# Minibinder design against a DinB family protein

The target is a DinB family protein from Pedobacter.

Target sequence: MSDNESGKELLMHLGYYQDLLKGLSEDEFVWSPEDGSWSLSEVYCHIIQVNTRSLLAIEKCMHGKETSTLTSPSFVTRLILFFGKLPPGRHKSPANIGSIVKKMSREEARNDLIKFIQRLTEALPKIAKSTSRSQVKHPRLGMLNRSEWLRFMIIHTKHHIKQLNRIRSARKVEPSARVR

Starting binder sequence: DEDEWENNGEEPTDEDLARLARMLARSIRRRIRDGDDDYEYLRGQQRMLRAVLREMERRARERAQ

The predicted pose of the binder on its target:
């Protein structure tokens, strides 16, 4: 998949997040499942943070010094990137992603998502034109170049759409939080 | 000894590949038994398992000297 096709796919998934947000009330957005799972708000915070860091990594790839020592992705990383899926089973991630998320208001999430999409849209033509093979370390996938980082963003953003659907379903079957 | 998979970006050992293959096979068998209708996911797992088994075979050939 070319960088142009990848950029279009990522923008499509982010558009889904924007459209979903338009249909949510603040109460739905910030509601937390009783089992301690993230709210929709926390998922939005997470995907915005991860995508922002990933775009910064892509920028570093494009402006970094190429070295004579380029690292091929591990076999498992190549499987993930090629098939666009994580392997089955429960995963332990070394990244400290869950501990940094916070609830956002609906308005904050809307504005931050708009800002990120603007940055991404401006960056995509530069990404497609770049010939740099420089790599930046991903905590779970190892050394990735710009195209592989963009592929990760798609995989990760798409993956969390499933989580949004699970949270929405959980709210329908749980008694509403007793908010006064 | 765990059923969980960890990926830190390092090249997997032969034992890591064997563990991944077992996890994939177990997951595929469970989905078929339970009548899971997400056929694209199941097909993806099958292709992933074949890729893992092929890599294990490739490594075994390299050691056969």
């Amino acid at each position: 998949m070319s960088d142009n096709e990848s950029g279009k796919e990522l923008l499509m998934h982010l558009g889904y997040y924007q459209d979903l947000l338009k249909g949510l009330s603040e109460d739905e957005f910030v509601w937390s499942p009783e089992d301690g799972s993230w709210s929709l708000s926390e998922v939005y915070c997470h995907i915005i943070q991860v995508n922002t860091r990933s775009l910064l990594a892509i920028e570093k790839c494009m402006h970094g010094k190429e070295t004579s020592t380029l690292t091929s992705p591990s076999f498992v990383t190549r499987l993930i990137l090629f098939f666009g899926k994580l392997p089955p089973g429960r995963h332990k991630s070394p990244a400290n992603i869950g501990s940094i998320v916070k609830k956002m208001s609906r308005e904050e999430a809307r504005n931050d998502l708009i800002k990120f999409i603007q940055r991404l849209t401006e960056a995509l033509p530069k990404i497609a034109k770049s010939t740099s093979r420089s790599q930046v370390k991903h905590p779970r996938l190892g050394m990735l170049n710009r195209s592989e980082w963009l592929r990760f963003m798609i995989i990760h953003t798409k993956h969390h759409i499933k989580q949004l659907n699970r949270i929405r379903s959980a709210r329908k079957v749980e008694p509403s939080a007793r908010v006064r | 000894d765990e059923d969980e998979w960890e990926n830190n970006g390092e090249e997997p050992t032969d034992e890591d590949l064997a563990r991944l293959a077992r996890m994939l096979a177990r997951s595929i068998r469970r989905r078929i038994r339970d009548g899971d209708d997400d056929y694209e996911y199941l097909r993806g797992q099958q292709r992933m398992l074949r890729a893992v088994l092929r890599e294990m075979e490739r490594r075994a050939r390299e050691r056969a000297q």

All structures here are models, and every effect on binding is a computed judgment of the modelled interface rather than a measurement.

Trial 1. N7P, in the binder's N-terminal loop, makes predicted binding much stronger. The asparagine packs against target V76 and hydrogen bonds to the backbone of target R140, whereas the proline rests against target P87 and R140. Proline restricts the backbone, so it may hold this loop in a shape that suits the site, outweighing the lost hydrogen bond. This design becomes the incumbent.

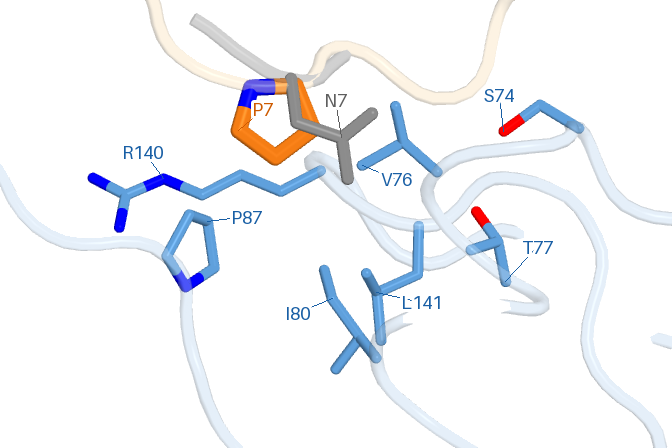
N7P near target V76, P87 and R140, with the old side chain in gray, the new one in orange and target residues in blue. Dashes in these pictures mark polar contacts in a single prediction; some don't hold up in repeat predictions, and the text doesn't count them.

Trial 2. N8T, at the next loop position, is predicted to be very damaging. N8 makes a backbone-to-backbone hydrogen bond with target R140, while the threonine only grazes target P139 and R140. Asparagine readily adopts turn geometries that β-branched threonine resists, which could explain how a side-chain change costs a backbone bond. N8 stays.

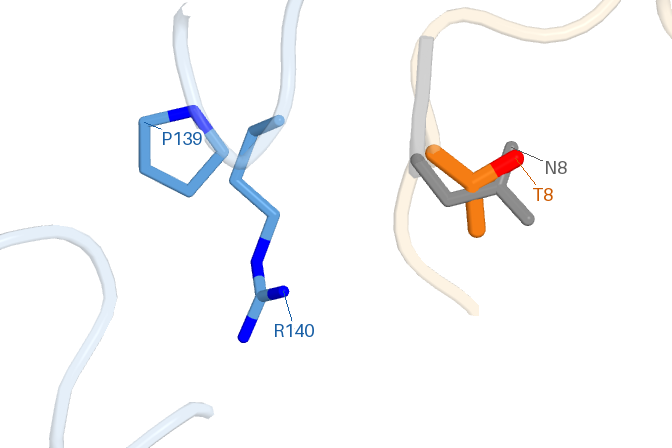
N8T beside target P139 and R140.

Trial 3. R47K, in the binder's second helix, is predicted to be tolerated, with no real gain. Both residues pack against target F83, suggesting that either long, partly aliphatic side chain can cover the ring. The incumbent keeps R47.

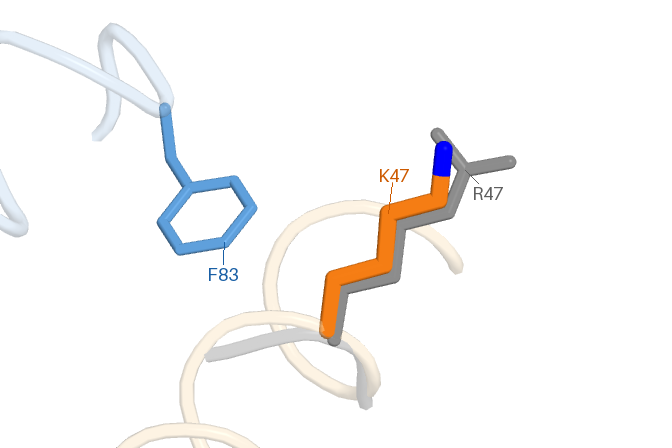
R47K beside target F83.

Trial 4. E11Y, in the N-terminal loop, is computed to be strongly unfavorable. The glutamate lies against target S74 and hydrogen bonds to the backbone of target F75. The tyrosine instead meets target V76, L79, P87 and P88, with the binder in a different pose. These hydrophobic contacts apparently cannot replace the polar anchor, and the change is dropped.

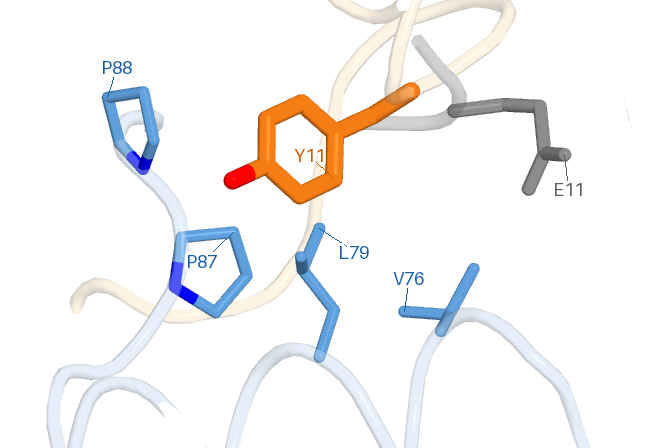
E11Y with target V76, L79, P87 and P88, the old binder overlaid on the new pose.

Trial 5. S27N, in the first helix, leaves predicted binding about the same. Either small polar residue packs against target P88. Elsewhere, binder M48 gains contact with target P87 while binder P7 loses it, and binder Y41 no longer packs against target K85. These shifts seem to balance, and S27 remains.

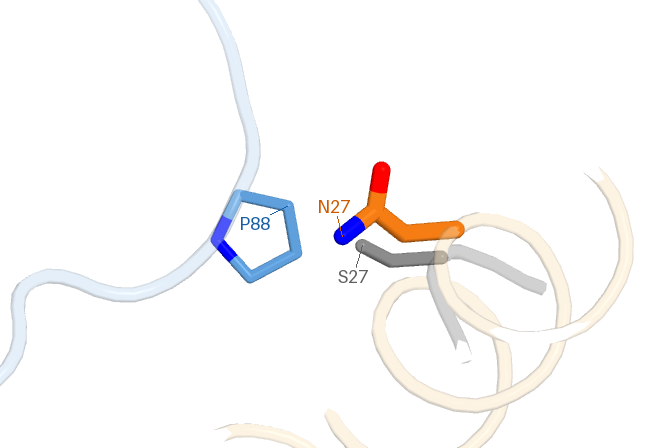
S27N next to target P88.

Trial 6. With P12Q, in the loop leading into the first helix, the design is expected to be a weaker binder. The proline packs against target F75 and V76. Glutamine still touches V76 and adds hydrogen bonds to its backbone and to target S74, but the F75 contact goes, as does that between binder P7 and target P87. Proline's compact, rigid ring seems worth more here than added hydrogen bonds, so it stays.

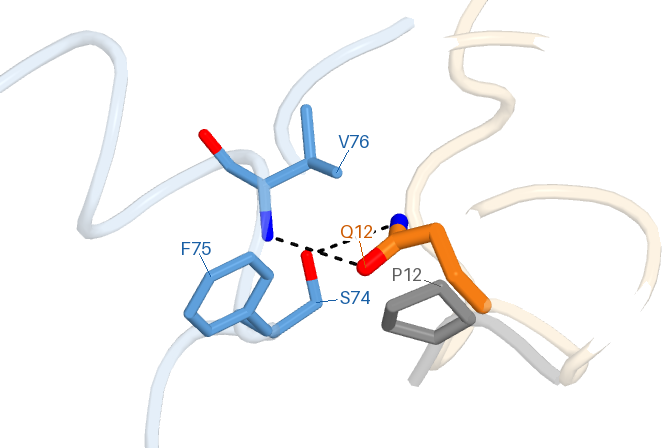
P12Q with target S74, F75 and V76.

Trial 7. The predicted effect of E55I, in the second helix, is strongly negative. The glutamate packs against target F75, and with isoleucine the binder has no reliable placement. A hydrophobic residue might seem a natural partner for phenylalanine, but glutamate can offer its methylene groups while leaving its charge in solvent, which may suit this spot better. E55 is retained.

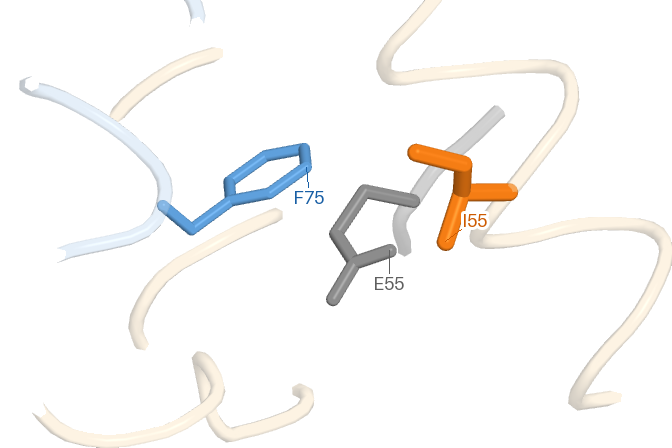
E55I near target F75.

Trial 8. P12F is expected to give a much weaker binder. Proline's packing against target F75 and V76 gives way to a complex that cannot be modelled with confidence. Together with the glutamine result, this points to a need for proline's shape or backbone constraint, which an aromatic ring cannot supply. The incumbent stands.

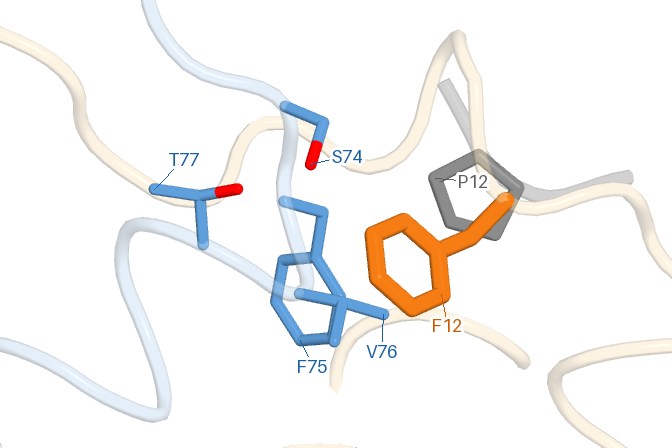
P12F, overlaid on the earlier design's pose, with target S74, F75, V76 and T77.

Trial 9. P7D makes predicted binding much weaker. Where the loop proline packs against target P87 and R140, aspartate only brushes target V76, I80, P139 and R140, and binder E6 loses its salt bridge to R140. A negative charge near the arginine is apparently no substitute for proline's packing and stiffness. P7 is kept.

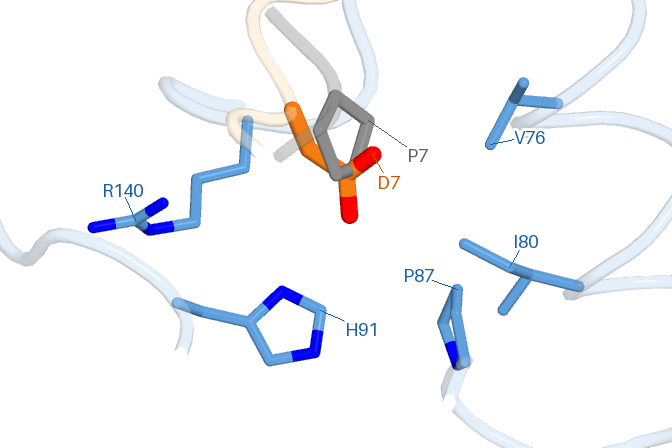
P7D among target V76, I80, P87 and R140.

Trial 10. E6Y, in the same loop, is computed to be highly unfavorable. The glutamate packs against target R90 and forms salt bridges with it and target R140, while the uncharged tyrosine merely packs against R140. The pose shifts, separating binder P7 from target P87 and binder M48 from target F83. The charge pairing probably helps position the whole binder, and E6 stays.

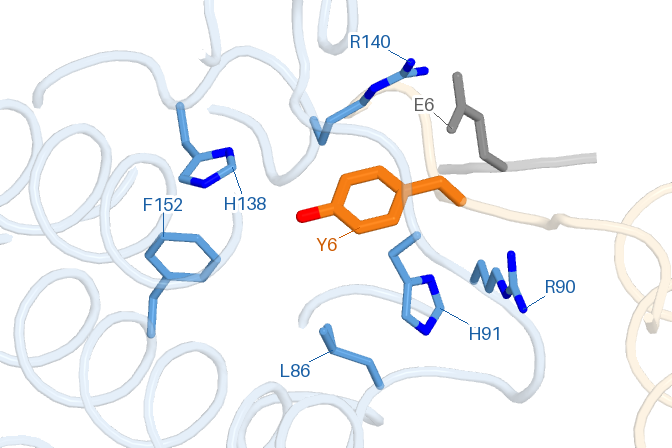
E6Y with target R90, H91 and R140.

Trial 11. For the loop change N8Y, the predicted effect is strongly negative. The backbone hydrogen bond to target R140 is lost, and the tyrosine lies against target L81, E148 and R151 in a different pose. As with threonine, the loop may be unable to keep the local shape that asparagine allows. The change is discarded.

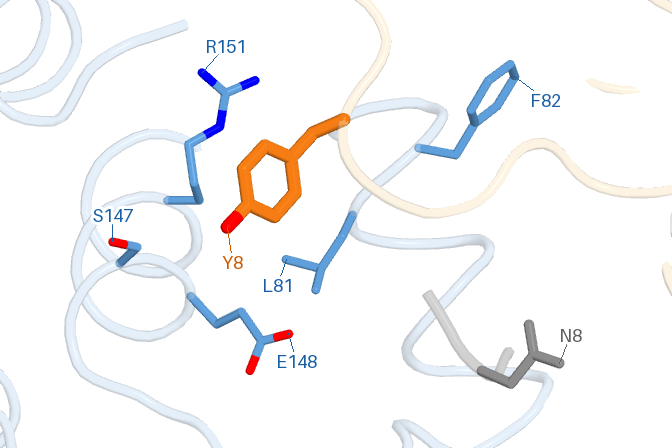
N8Y with target L81, E148 and R151, the old binder overlaid on the new pose.

Trial 12. E40D, in the second helix, is computed to be roughly neutral. The glutamate only skims target K85, and the shorter aspartate has no consistent contact with the target. There seems to be little to lose here in this design, and the incumbent keeps E40.

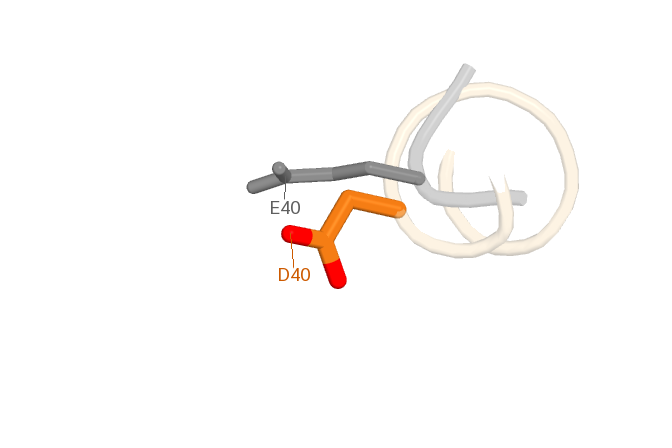
E40D, with no target residue near enough to be drawn.

Trial 13. E10L, in the N-terminal loop, is predicted to be severely damaging. The glutamate makes only glancing contact with target S74, yet the leucine variant has no dependable pose. The contacts do not explain so large an effect, though the loop may need a polar residue here. E10 remains.

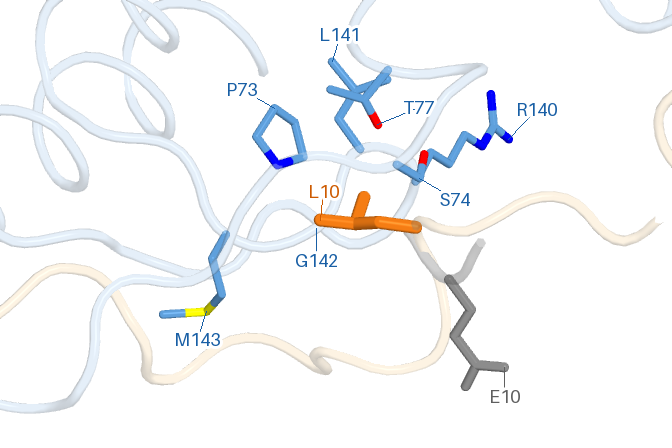
E10L, overlaid on the earlier design's pose, near target P73, S74, T77 and R140.

Trial 14. With E11L, predicted binding is much weaker. This loop glutamate touches target S74 and bonds to the backbone of target F75, and with leucine no convincing complex emerges. Leucine's side chain cannot hydrogen bond, and tyrosine also fares badly, so the carboxylate is probably what matters. The incumbent is unchanged.

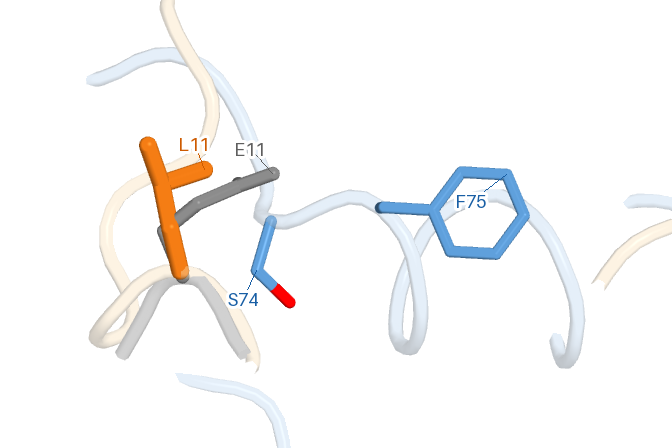
E11L, overlaid on the earlier design's pose, with target S74 and F75.

Trial 15. The loop change E6D is computed to be very unfavorable. Glutamate pairs with target R90 and R140, but aspartate, with the same charge and one methylene fewer, leaves the binder's placement uncertain. Read alongside E6Y, this suggests that the position needs both charge and reach. E6 is retained.

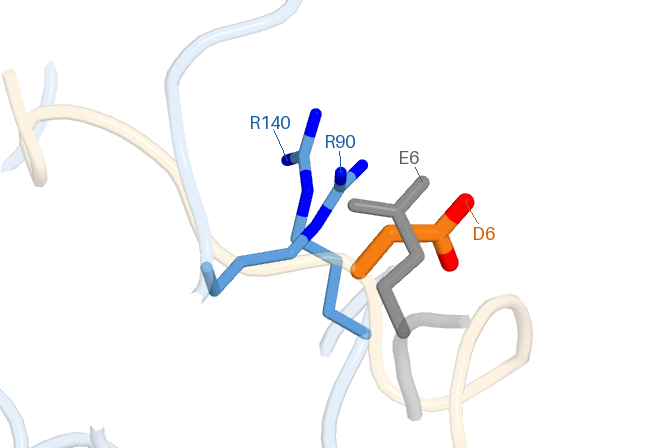
E6D with target R90 and R140.

Trial 16. L20V, in the first helix, is expected to make a far weaker binder. The leucine lightly touches target V76, L79 and P87, and the valine variant yields no trustworthy pose. Such light contact hardly accounts for the result. Valine is smaller and less suited to helices, so it may disturb the binder's own packing, and L20 stays.

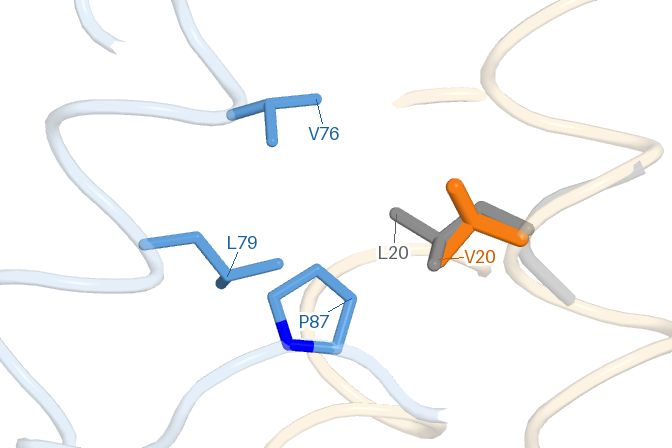
L20V, overlaid on the earlier design's pose, with target V76, L79 and P87.

Trial 17. P12L has a large negative predicted effect. The loop proline's contact with target F75 and V76 is again replaced by an uncertain pose. Polar, aromatic and aliphatic replacements all fall short, which supports a role for the proline ring beyond simple hydrophobicity. P12 is kept.

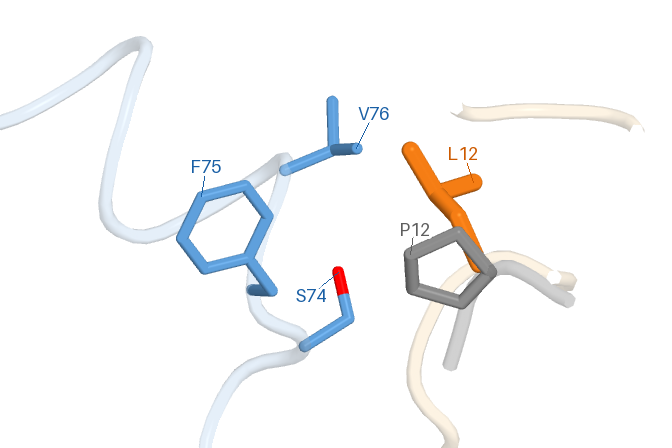
P12L, overlaid on the earlier design's pose, with target S74, F75 and V76.

Trial 18. G44F, in the second helix, is predicted to be advantageous. Glycine scarcely reaches target K85, whereas phenylalanine packs against target F83, K85, L86 and P87. Binder E40 gains packing and a salt bridge with K85, and binder Y41 trades its K85 contact for a hydrogen bond to the backbone of L86. Binder P7 loses contact with P87, and binder A51 with F83. The ring probably fills space left open over a largely hydrophobic patch, and replacing glycine may also steady the helix. This design becomes the incumbent.

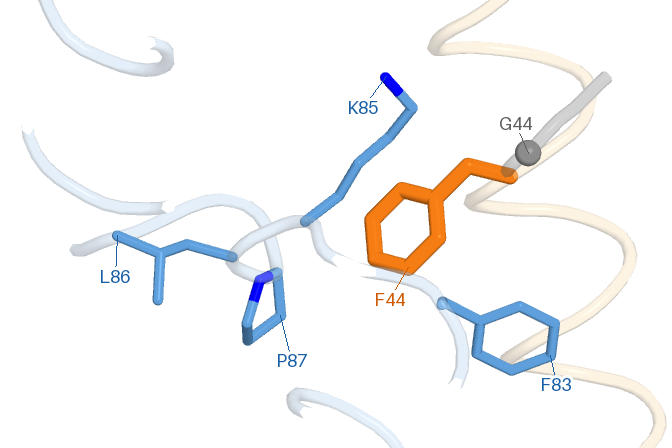
G44F with target F83, K85, L86 and P87.

The best design overall carries N7P and G44F. It is expected to be a much stronger binder than the starting design, and its interface is modelled with confidence.

Final binder sequence: DEDEWEPNGEEPTDEDLARLARMLARSIRRRIRDGDDDYEYLRFQQRMLRAVLREMERRARERAQ

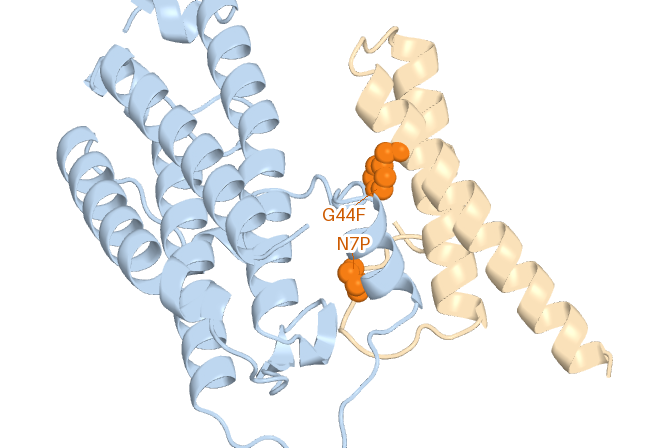
The whole final complex, with the target in pale blue, the binder in pale orange and the side chains that differ from the start as orange spheres.

The predictions favor a binder that covers the target's hydrophobic stretch from F75 to P88. On the binder's second helix, an aromatic ring at 44 suits the patch around target F83, L86 and P87. Binder M48, A51, L17 and L24 also pack along this stretch, though they are untested. Leucine is preferred to valine at binder position 20, and glutamate to isoleucine at 55, beside target F75. Binder positions 27, 40 and 47 accept similar side chains, but E40D is tested only before F44 brings in the salt bridge to target K85.

The predictions also favor a precisely shaped, acidic N-terminal loop on the binder. It needs glutamate at 6 to reach target R90 and R140, glutamate at 11 for the backbone of target F75, and proline at 7 and 12 to pack against target R140 and against F75 and V76, respectively. N8 and E10 are worth keeping, as is the backbone hydrogen bond to target R140, which binder G9 makes in the final model. The changes to avoid, by these predictions, are shortening E6, replacing either proline, and putting hydrophobic or aromatic side chains in place of the loop's polar residues at 6, 8, 10 and 11.